Designing a minibinder against a HAD family phosphatase

How does a small protein grip a surface where charged and nonpolar side chains lie side by side? Covering nonpolar groups is usually favorable, but taking water away from a charge is costly unless a partner replaces it. A largely helical site on a HAD family phosphatase from unclassified Candidatus Omnitrophota poses this problem, mixing acidic and basic residues with leucines, isoleucines and a histidine.

The target sequence, possibly one domain of the protein: MKKKYGVIVFDLGNTLIRFDHNIAARKIATLFRYDSKKIYDLFFDSEITREFEKGMISAGEFYKSITHLLRIKIPYNDFVSIWNDIFWEDEKACRIARKLKKRYKLFLLSNINRLHFEHIREKFDIIKIFDELIPSFMIGAVKPDKRIFADMVKRSSGDKAQLLYIDDREDLIKEAIAFGIDSIRYEGADKLRKILEDKGVL

The starting binder, 73 residues long: SAFDFFFFSEEDLRELIRVLRRLIAAYKRRERNNNGRSASSRDRSRDDRPFTEKDREQLKFLQERLREVLAAL

Predicted starting complex, target first:
Amino acid sequence: MKKKYGVIVFDLGNTLIRFDHNIAARKIATLFRYDSKKIYDLFFDSEITREFEKGMISAGEFYKSITHLLRIKIPYNDFVSIWNDIFWEDEKACRIARKLKKRYKLFLLSNINRLHFEHIREKFDIIKIFDELIPSFMIGAVKPDKRIFADMVKRSSGDKAQLLYIDDREDLIKEAIAFGIDSIRYEGADKLRKILEDKGVL
Amino acid sequence: SAFDFFFFSEEDLRELIRVLRRLIAAYKRRERNNNGRSASSRDRSRDDRPFTEKDREQLKFLQERLREVLAAL
């Protein structure tokens, strides 16, 4: 029996684990009587969160910077609880990953900060099925930086042809393909299952 | 409010300055790239993500906060 791939690589956010930064933003906005949108804009797609995902600032630095910028006083553990409580599992996607684990090594490749990563590892059992976890904050680079893709390839014995990469972001898929890695854009569990069946992976 | 600065050590304030300066530099680089002033540049590491009104507001916000931290030190 011949398999084309030896390793299936999953993105985490909006592929296996859903998230919504508005949950944390609304809680902070309510506690301190702020405009929720202002907090959301600081929490999502900002340079501070990008530096945090690159591991260039610590959790303490992130906390101090956010509380300073917003002029709020909140204990660290309460802030972290609010920051972290924004995730839930995509059950259908996780079922596919569990089926694949029976036949393949699984890698997780994620743009993620230390606080979210530690929280997700503790809260969600799906993380335990993965043979390698590759979070951006530990690598010092975020997707689509070639360095994080190169690190992933090295962990698979240097063989790009053995990898199948699954991610919801089209721009990341294009960059992975340009790097020489077969890739599938995640557009929902039903579509992913059909694509994997057509490829003989499922 | 100076309330935040009175509760931070001098080391904490210096740490904030380093972080704020890095963030401001990142936003300014993106602003320059989007203005086309370096469009003929051969800089292969150029960050060309769109520079939006949100980004402009964030840059101004960070600059104001940096001035406050520097004044408190």

All structures and outcomes described here are computed, and none is measured in an experiment. The binder meets the target with two helices and nearby loops. Each variant mutates the incumbent, the best design so far, and is compared with it. Residues belong to the binder unless they are identified as the target's.

1. What happens on changing Asp12 to Glu in helix 1 and Arg65 to Leu in helix 2? Prediction: the variant binds far worse, and the starting design stays. Glu12 keeps the salt bridge to target Lys64. Arg65 lies against target His68, Leu69 and Arg71 and hydrogen-bonds to that leucine's backbone, whereas Leu65 only grazes target Leu69. Losing arginine's reach and hydrogen bond is a likely cause, though the mutations are not separated.

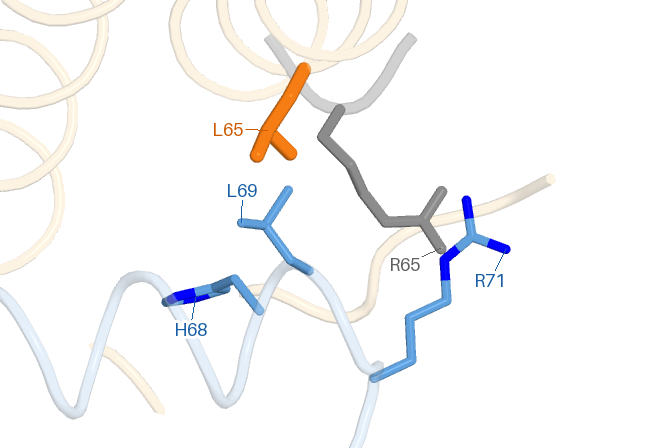
Arg65 to Leu beside target His68, Leu69 and Arg71, with the old side chain gray, the new one orange and target residues blue. The close-ups each come from a single predicted structure, whose polar contacts are dashed; the text follows the consensus of the predictions, so the two can differ.

2. How does helix 1 respond to Leu23 to His and Tyr27 to Asn? Prediction: the effect is strongly negative. In the incumbent, Leu23 rests against target Glu47, Ile48 and Glu51, and Tyr27 hydrogen-bonds to the backbone of target Glu47. The variant cannot be placed reliably. Histidine may be too polar here, or asparagine too short to reach the backbone.

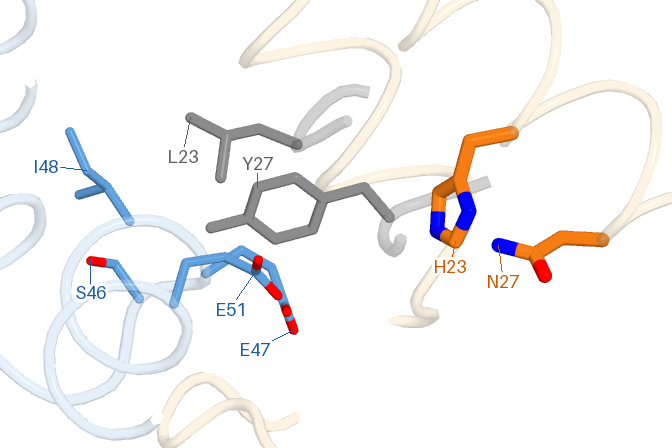
Leu23 to His and Tyr27 to Asn, overlaid on the incumbent's pose near target Glu47, Ile48 and Glu51.

3. What follows from Ala2 to Gly in the opening loop and Glu15 to Met in helix 1? Prediction: this variant binds better and becomes the incumbent. Position 2 has no lasting contact either way. Glu15 forms a salt bridge with target Lys64 but sits near the like charge of target Glu61. Met15 lies against both, plausibly removing repulsion while covering their carbon stems. Elsewhere, Arg18 gains a salt bridge to target Glu61, Val19 loses its contact there, and Phe3 reaches target His68.

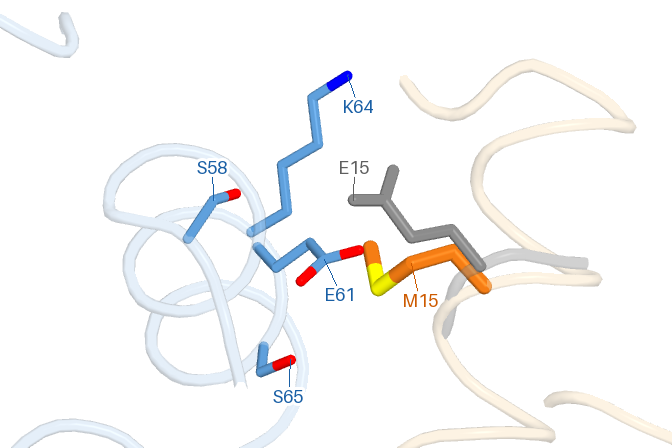
Glu15 to Met among target Ser58, Glu61, Lys64 and Ser65.

4. What about Val19 to Trp in helix 1 with Phe61 to Arg in helix 2? Prediction: binding is far worse. Val19 only brushes target Ile57 and Ser65, while Phe61 leans on target Leu69. No dependable arrangement emerges for the variant. Tryptophan may overfill the available space, or arginine may be a poor partner for the target's leucine.

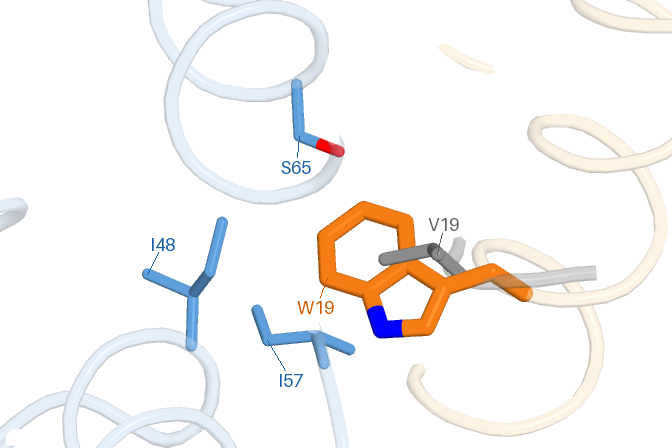
Val19 to Trp, overlaid on the incumbent's pose near target Ile48, Ile57 and Ser65.

5. How do Phe3 to Trp in the opening loop and Leu20 to Lys in helix 1 fare? Prediction: the pair has a large negative effect. Phe3 contacts target His68 and Arg71, and Leu20 lightly touches target His68 and Leu69. The variant's placement is uncertain. A charge beside the target's leucine could be costly, but the larger ring at position 3 could also be responsible.

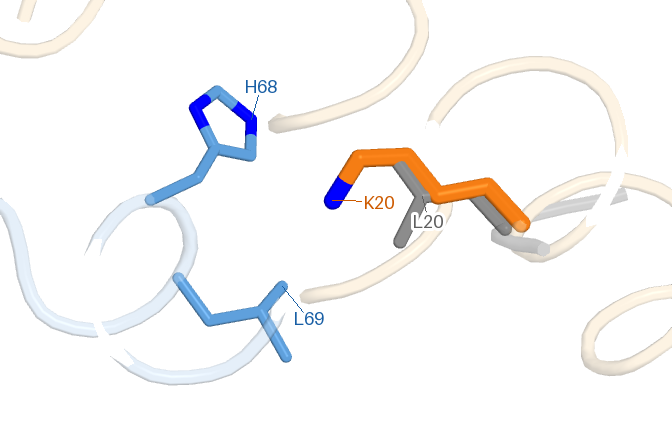
Leu20 to Lys, overlaid on the incumbent's pose near target His68 and Leu69.

6. What comes of Asp12 to Glu together with Phe61 to Leu? Prediction: the variant binds worse. Glu12 retains the salt bridge to target Lys64 but no longer nestles against it, and Leu61 still meets target Leu69. In helix 2, Lys54 trades hydrogen bonds to the backbone of target Asp41 and Phe44 for a salt bridge to target Asp45. Either the longer acid or the smaller hydrophobic group may disturb the fit.

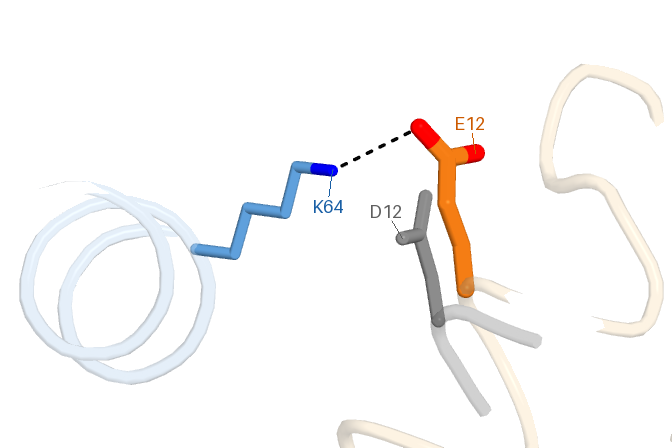
Asp12 to Glu beside target Lys64.

7. What is the effect of Phe8 to Leu in the opening loop and Glu64 to Phe in helix 2? Prediction: it is strongly negative. Phe8 rests on target His68, while the binder's Glu64 has no regular partner on the target. The variant has no reliable bound position. The ring contact at position 8 may matter, although an exposed phenylalanine at position 64 could also unsettle the binder.

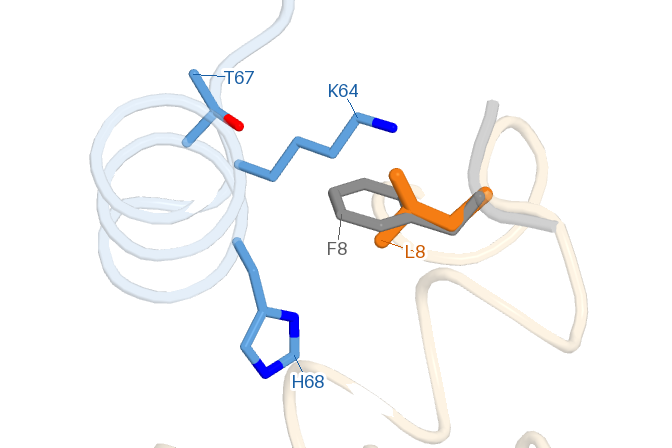
Phe8 to Leu, overlaid on the incumbent's pose near target Lys64, Thr67 and His68.

8. What do Phe3 to Tyr and Val19 to Ile bring? Prediction: the effect is positive, and both mutations are carried forward. Tyr3 keeps phenylalanine's contacts with target His68 and Arg71. Where Val19 only skims the surface, Ile19 settles against target Ile57 and Glu61. One extra carbon plausibly closes a small gap, though neither mutation is tested alone.

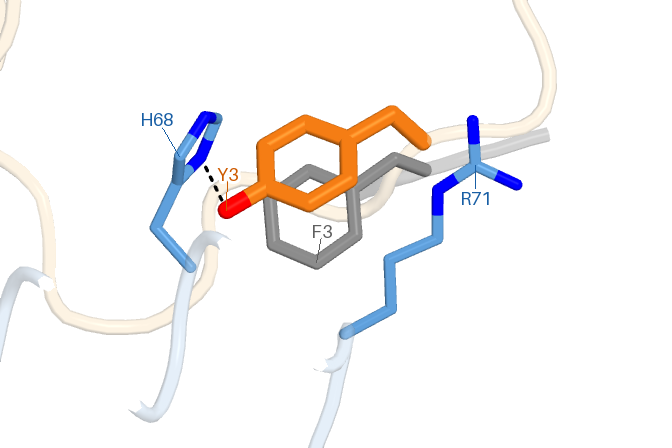
Phe3 to Tyr beside target His68 and Arg71.

9. What does Leu16 to Phe, in helix 1, do by itself? Prediction: the variant binds far worse. Leu16 fits against target Ser65 and His68. With Phe16, the binder is modelled in a different position, its new ring against target Lys27, Thr30 and Leu31. This suggests that the original spot cannot accommodate a larger, rigid ring.

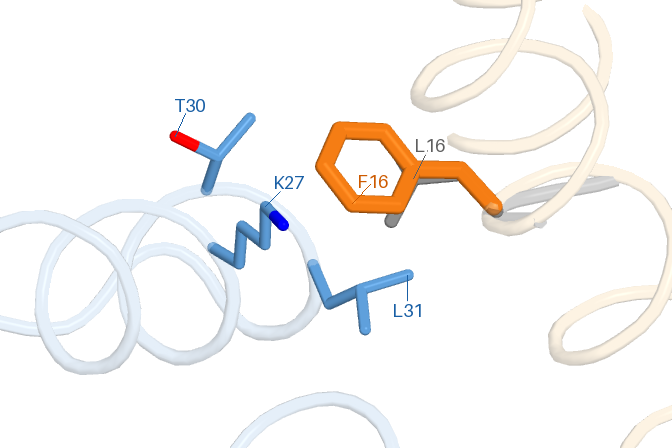
Leu16 to Phe near target Lys27, Thr30 and Leu31, with the old binder overlaid on the new pose.

10. How does the design respond to Ile19 to Phe and Phe61 to Met? Prediction: it binds worse. Phe19 keeps target Ile57, leaves target Glu61 and reaches target Ile48, Glu51 and Ser65, while Met61 stays on target Leu69. However, Arg22 loses its close fit with target Glu51 and Met56, as does Leu23 with target Glu51. The ring may gain contacts at its neighbors' expense, though methionine could share the blame.

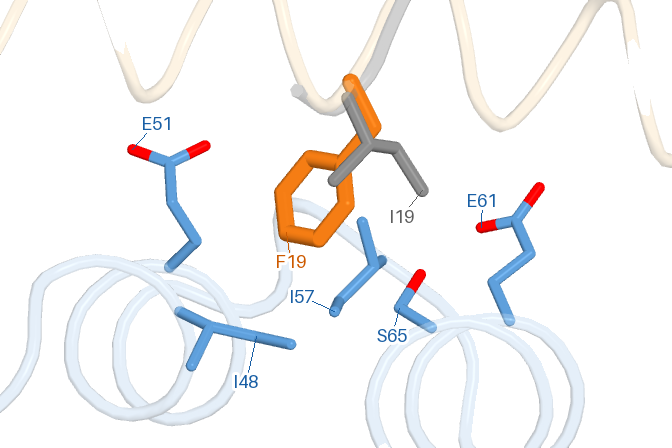
Ile19 to Phe among target Ile48, Glu51, Ile57, Glu61 and Ser65.

11. What if Asp4 to Asn, in the opening loop, accompanies Leu16 to Phe? Prediction: binding is far worse. Asp4 has no persistent target contact, whereas Leu16 sits against target Ser65 and His68. The variant cannot be positioned with confidence. Since Phe16 alone is already damaging, the simplest reading is that neutralizing position 4 fails to rescue it.

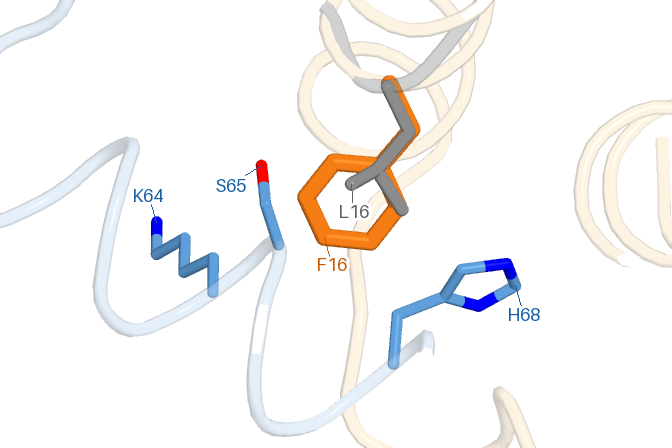
Leu16 to Phe, overlaid on the incumbent's pose near target Lys64, Ser65 and His68.

12. What results from Ile19 to Arg and Arg22 to Gln, which move a positive charge along helix 1? Prediction: the effect is large and negative. Ile19 covers target Ile57 and Glu61, while Arg22 lies along target Met56 and forms a salt bridge with target Glu51. The new contacts are uncertain. Glutamine cannot form that salt bridge, and Arg19 would bring charge beside a nonpolar residue, so either may contribute.

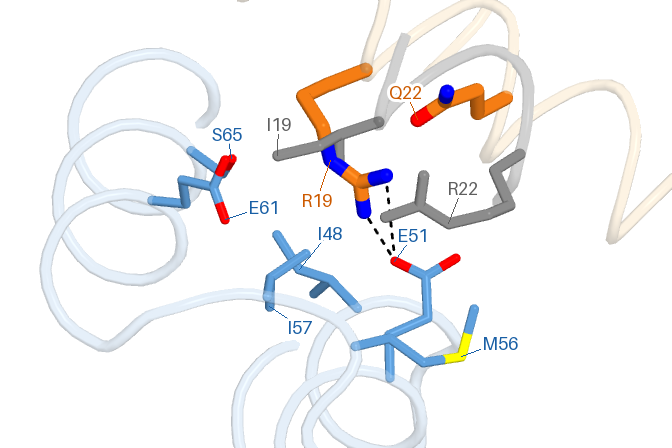
Ile19 to Arg and Arg22 to Gln near target Glu51, Met56, Ile57 and Glu61.

13. How do Leu16 to Gln in helix 1 and Gln58 to Thr in helix 2 compare with the incumbent? Prediction: the variant binds worse. Gln16 keeps leucine's contacts with target Ser65 and His68 and adds a hydrogen bond to the serine. Position 58 only grazes target Asp41 and Leu42 in either form. Phe8 loses touch with target Lys64, and Arg22 with target Met56. The new hydrogen bond may not repay the cost of taking an amide out of water.

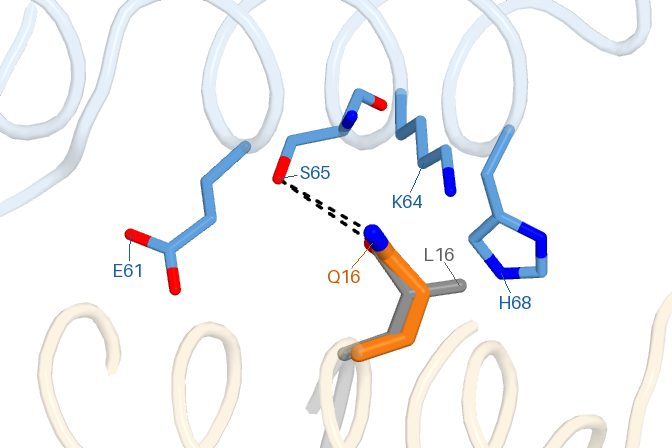
Leu16 to Gln among target Glu61, Lys64, Ser65 and His68.

14. What happens with Tyr3 to Ile and Leu20 to Ser? Prediction: binding is about unchanged, and the incumbent stays. Ile3 keeps target Arg71 but gives up target His68, and Ser20 loses leucine's faint contact with target His68 and Leu69. Meanwhile, Arg65 gains a backbone hydrogen bond with target His68. Either the lost contacts contribute little or adjustments elsewhere offset them.

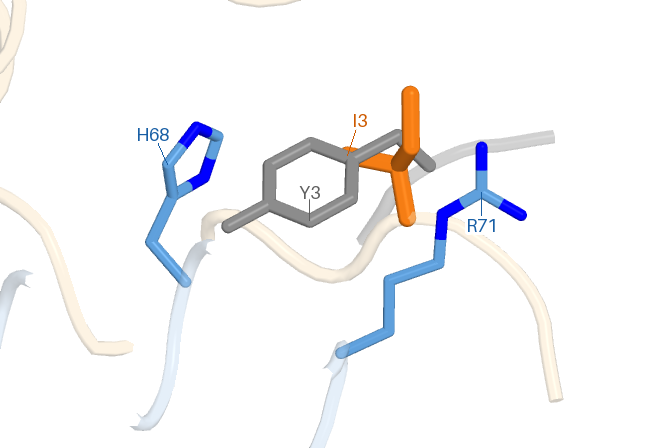
Tyr3 to Ile beside target His68 and Arg71.

15. What follows from Leu23 to Phe with Gln58 to Glu? Prediction: this variant binds far worse. Leu23 is seated against target Glu47, Ile48 and Glu51, and Gln58 lies at the edge of target Asp41 and Leu42. No trustworthy complex emerges. The ring may crowd leucine's seat, or the new acid may repel the target's aspartate.

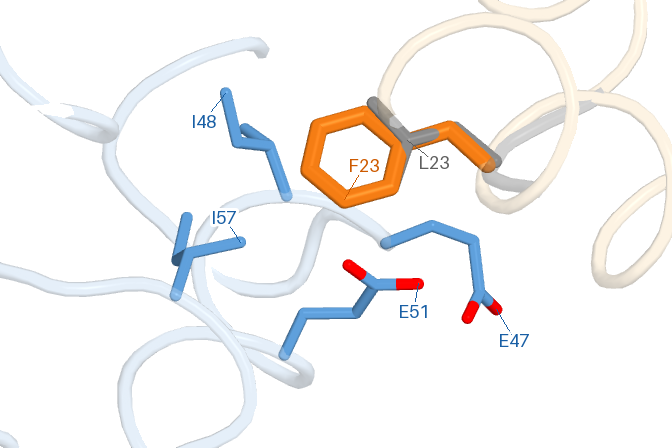
Leu23 to Phe, overlaid on the incumbent's pose near target Glu47, Ile48, Glu51 and Ile57.

16. What does Met15 to Glu, restoring the starting residue, do alone? Prediction: the effect is strongly negative. Met15 lies across target Glu61 and Lys64. With Glu15, the binder shifts to another position, where the acid pairs with target Lys27 and hydrogen-bonds to target Ser81, close to the like charge of target Asp85. This isolates position 15 and supports methionine as the source of the gain in variant 3.

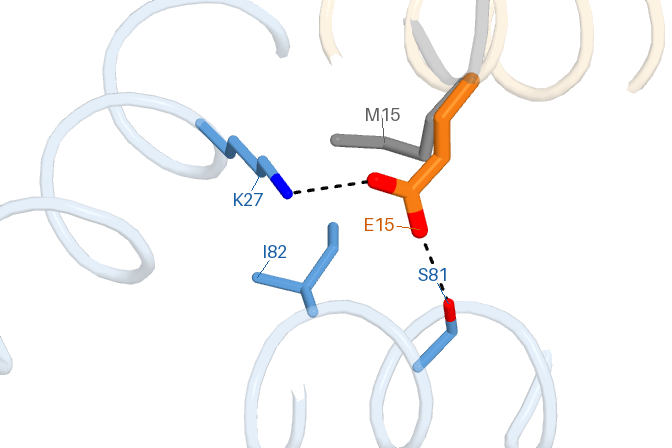
Met15 to Glu near target Lys27, Ser81 and Ile82, with the old binder overlaid on the new pose.

17. How does Leu20 to Phe fare by itself? Prediction: the variant binds better and becomes the incumbent. Leu20 hardly reaches target His68 and Leu69, but Phe20 rests against both and against target Ser65. The ring appears to fill space that leucine leaves empty, which would also explain why the variant with serine here loses so little.

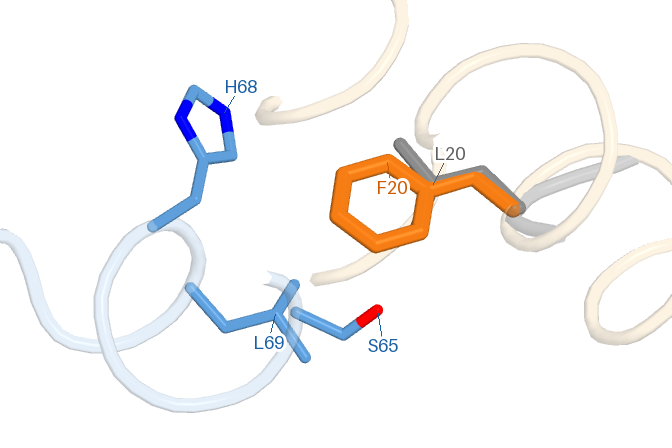
Leu20 to Phe beside target Ser65, His68 and Leu69.

18. What comes of Phe7 to Glu in the opening loop and Arg49 to Glu in the loop between the helices? Prediction: the effect is negative. Glu7 loses the ring's contact with target Lys73. Arg49 forms a salt bridge with target Glu47 despite lying against target Arg50, and Glu49 pairs with that arginine instead. Relieving the repulsion apparently does not make up for what is lost, though the two mutations cannot be weighed separately.

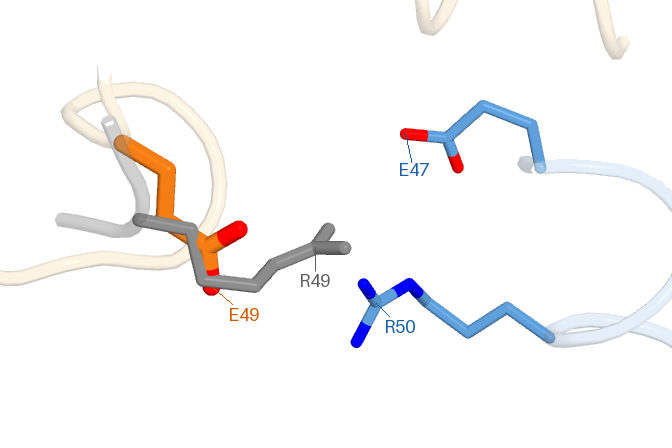
Arg49 to Glu beside target Glu47 and Arg50.

The best design overall is variant 17, which carries Ala2 to Gly, Phe3 to Tyr, Glu15 to Met, Val19 to Ile and Leu20 to Phe. It is predicted to bind far better than the start, with a confidently modelled interface.

Its sequence: SGYDFFFFSEEDLRMLIRIFRRLIAAYKRRERNNNGRSASSRDRSRDDRPFTEKDREQLKFLQERLREVLAAL

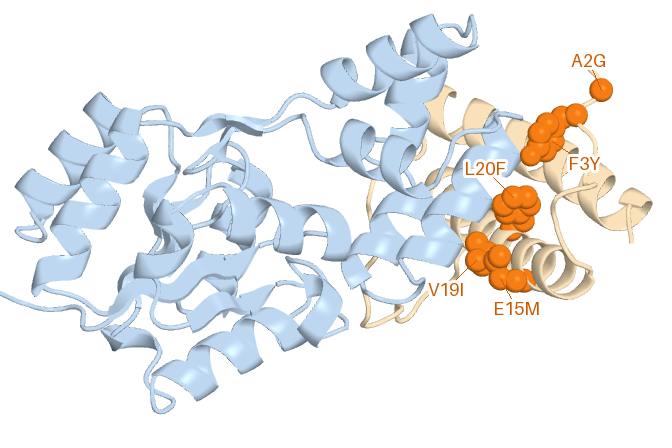
The whole final complex, with the target pale blue, the binder pale orange and side chains that differ from the start as orange spheres.

What does this target want from a binder? The predictions favor a nonpolar face on helix 1, with each side chain sized to its place. Single mutations give the firmest evidence: methionine rather than glutamate at 15, across target Glu61 and Lys64; leucine rather than phenylalanine at 16, against target Ser65 and His68; and phenylalanine rather than leucine at 20, reaching target Leu69. Paired mutations suggest medium-sized aliphatic residues farther along, with isoleucine at 19 beside target Ile57 and leucine at 23 beside target Ile48.

Around that face, the favored design keeps salt bridges from Asp12 to target Lys64, Arg22 to target Glu51 and Arg49 to target Glu47. Tyr27, Lys54 and Arg65 hydrogen-bond to the target's backbone, while Phe7, Phe8 and Phe61 cover target Lys73, His68 and Leu69, respectively. None of these is tested alone, so their individual worth is less certain.

The predictions argue against an acid at 15 or a large ring at 16 and, more tentatively, against rings at 19 or 23, an amide at 16 and positive charges at 19 or 20. They favor added bulk where it closes a gap without displacing neighboring contacts.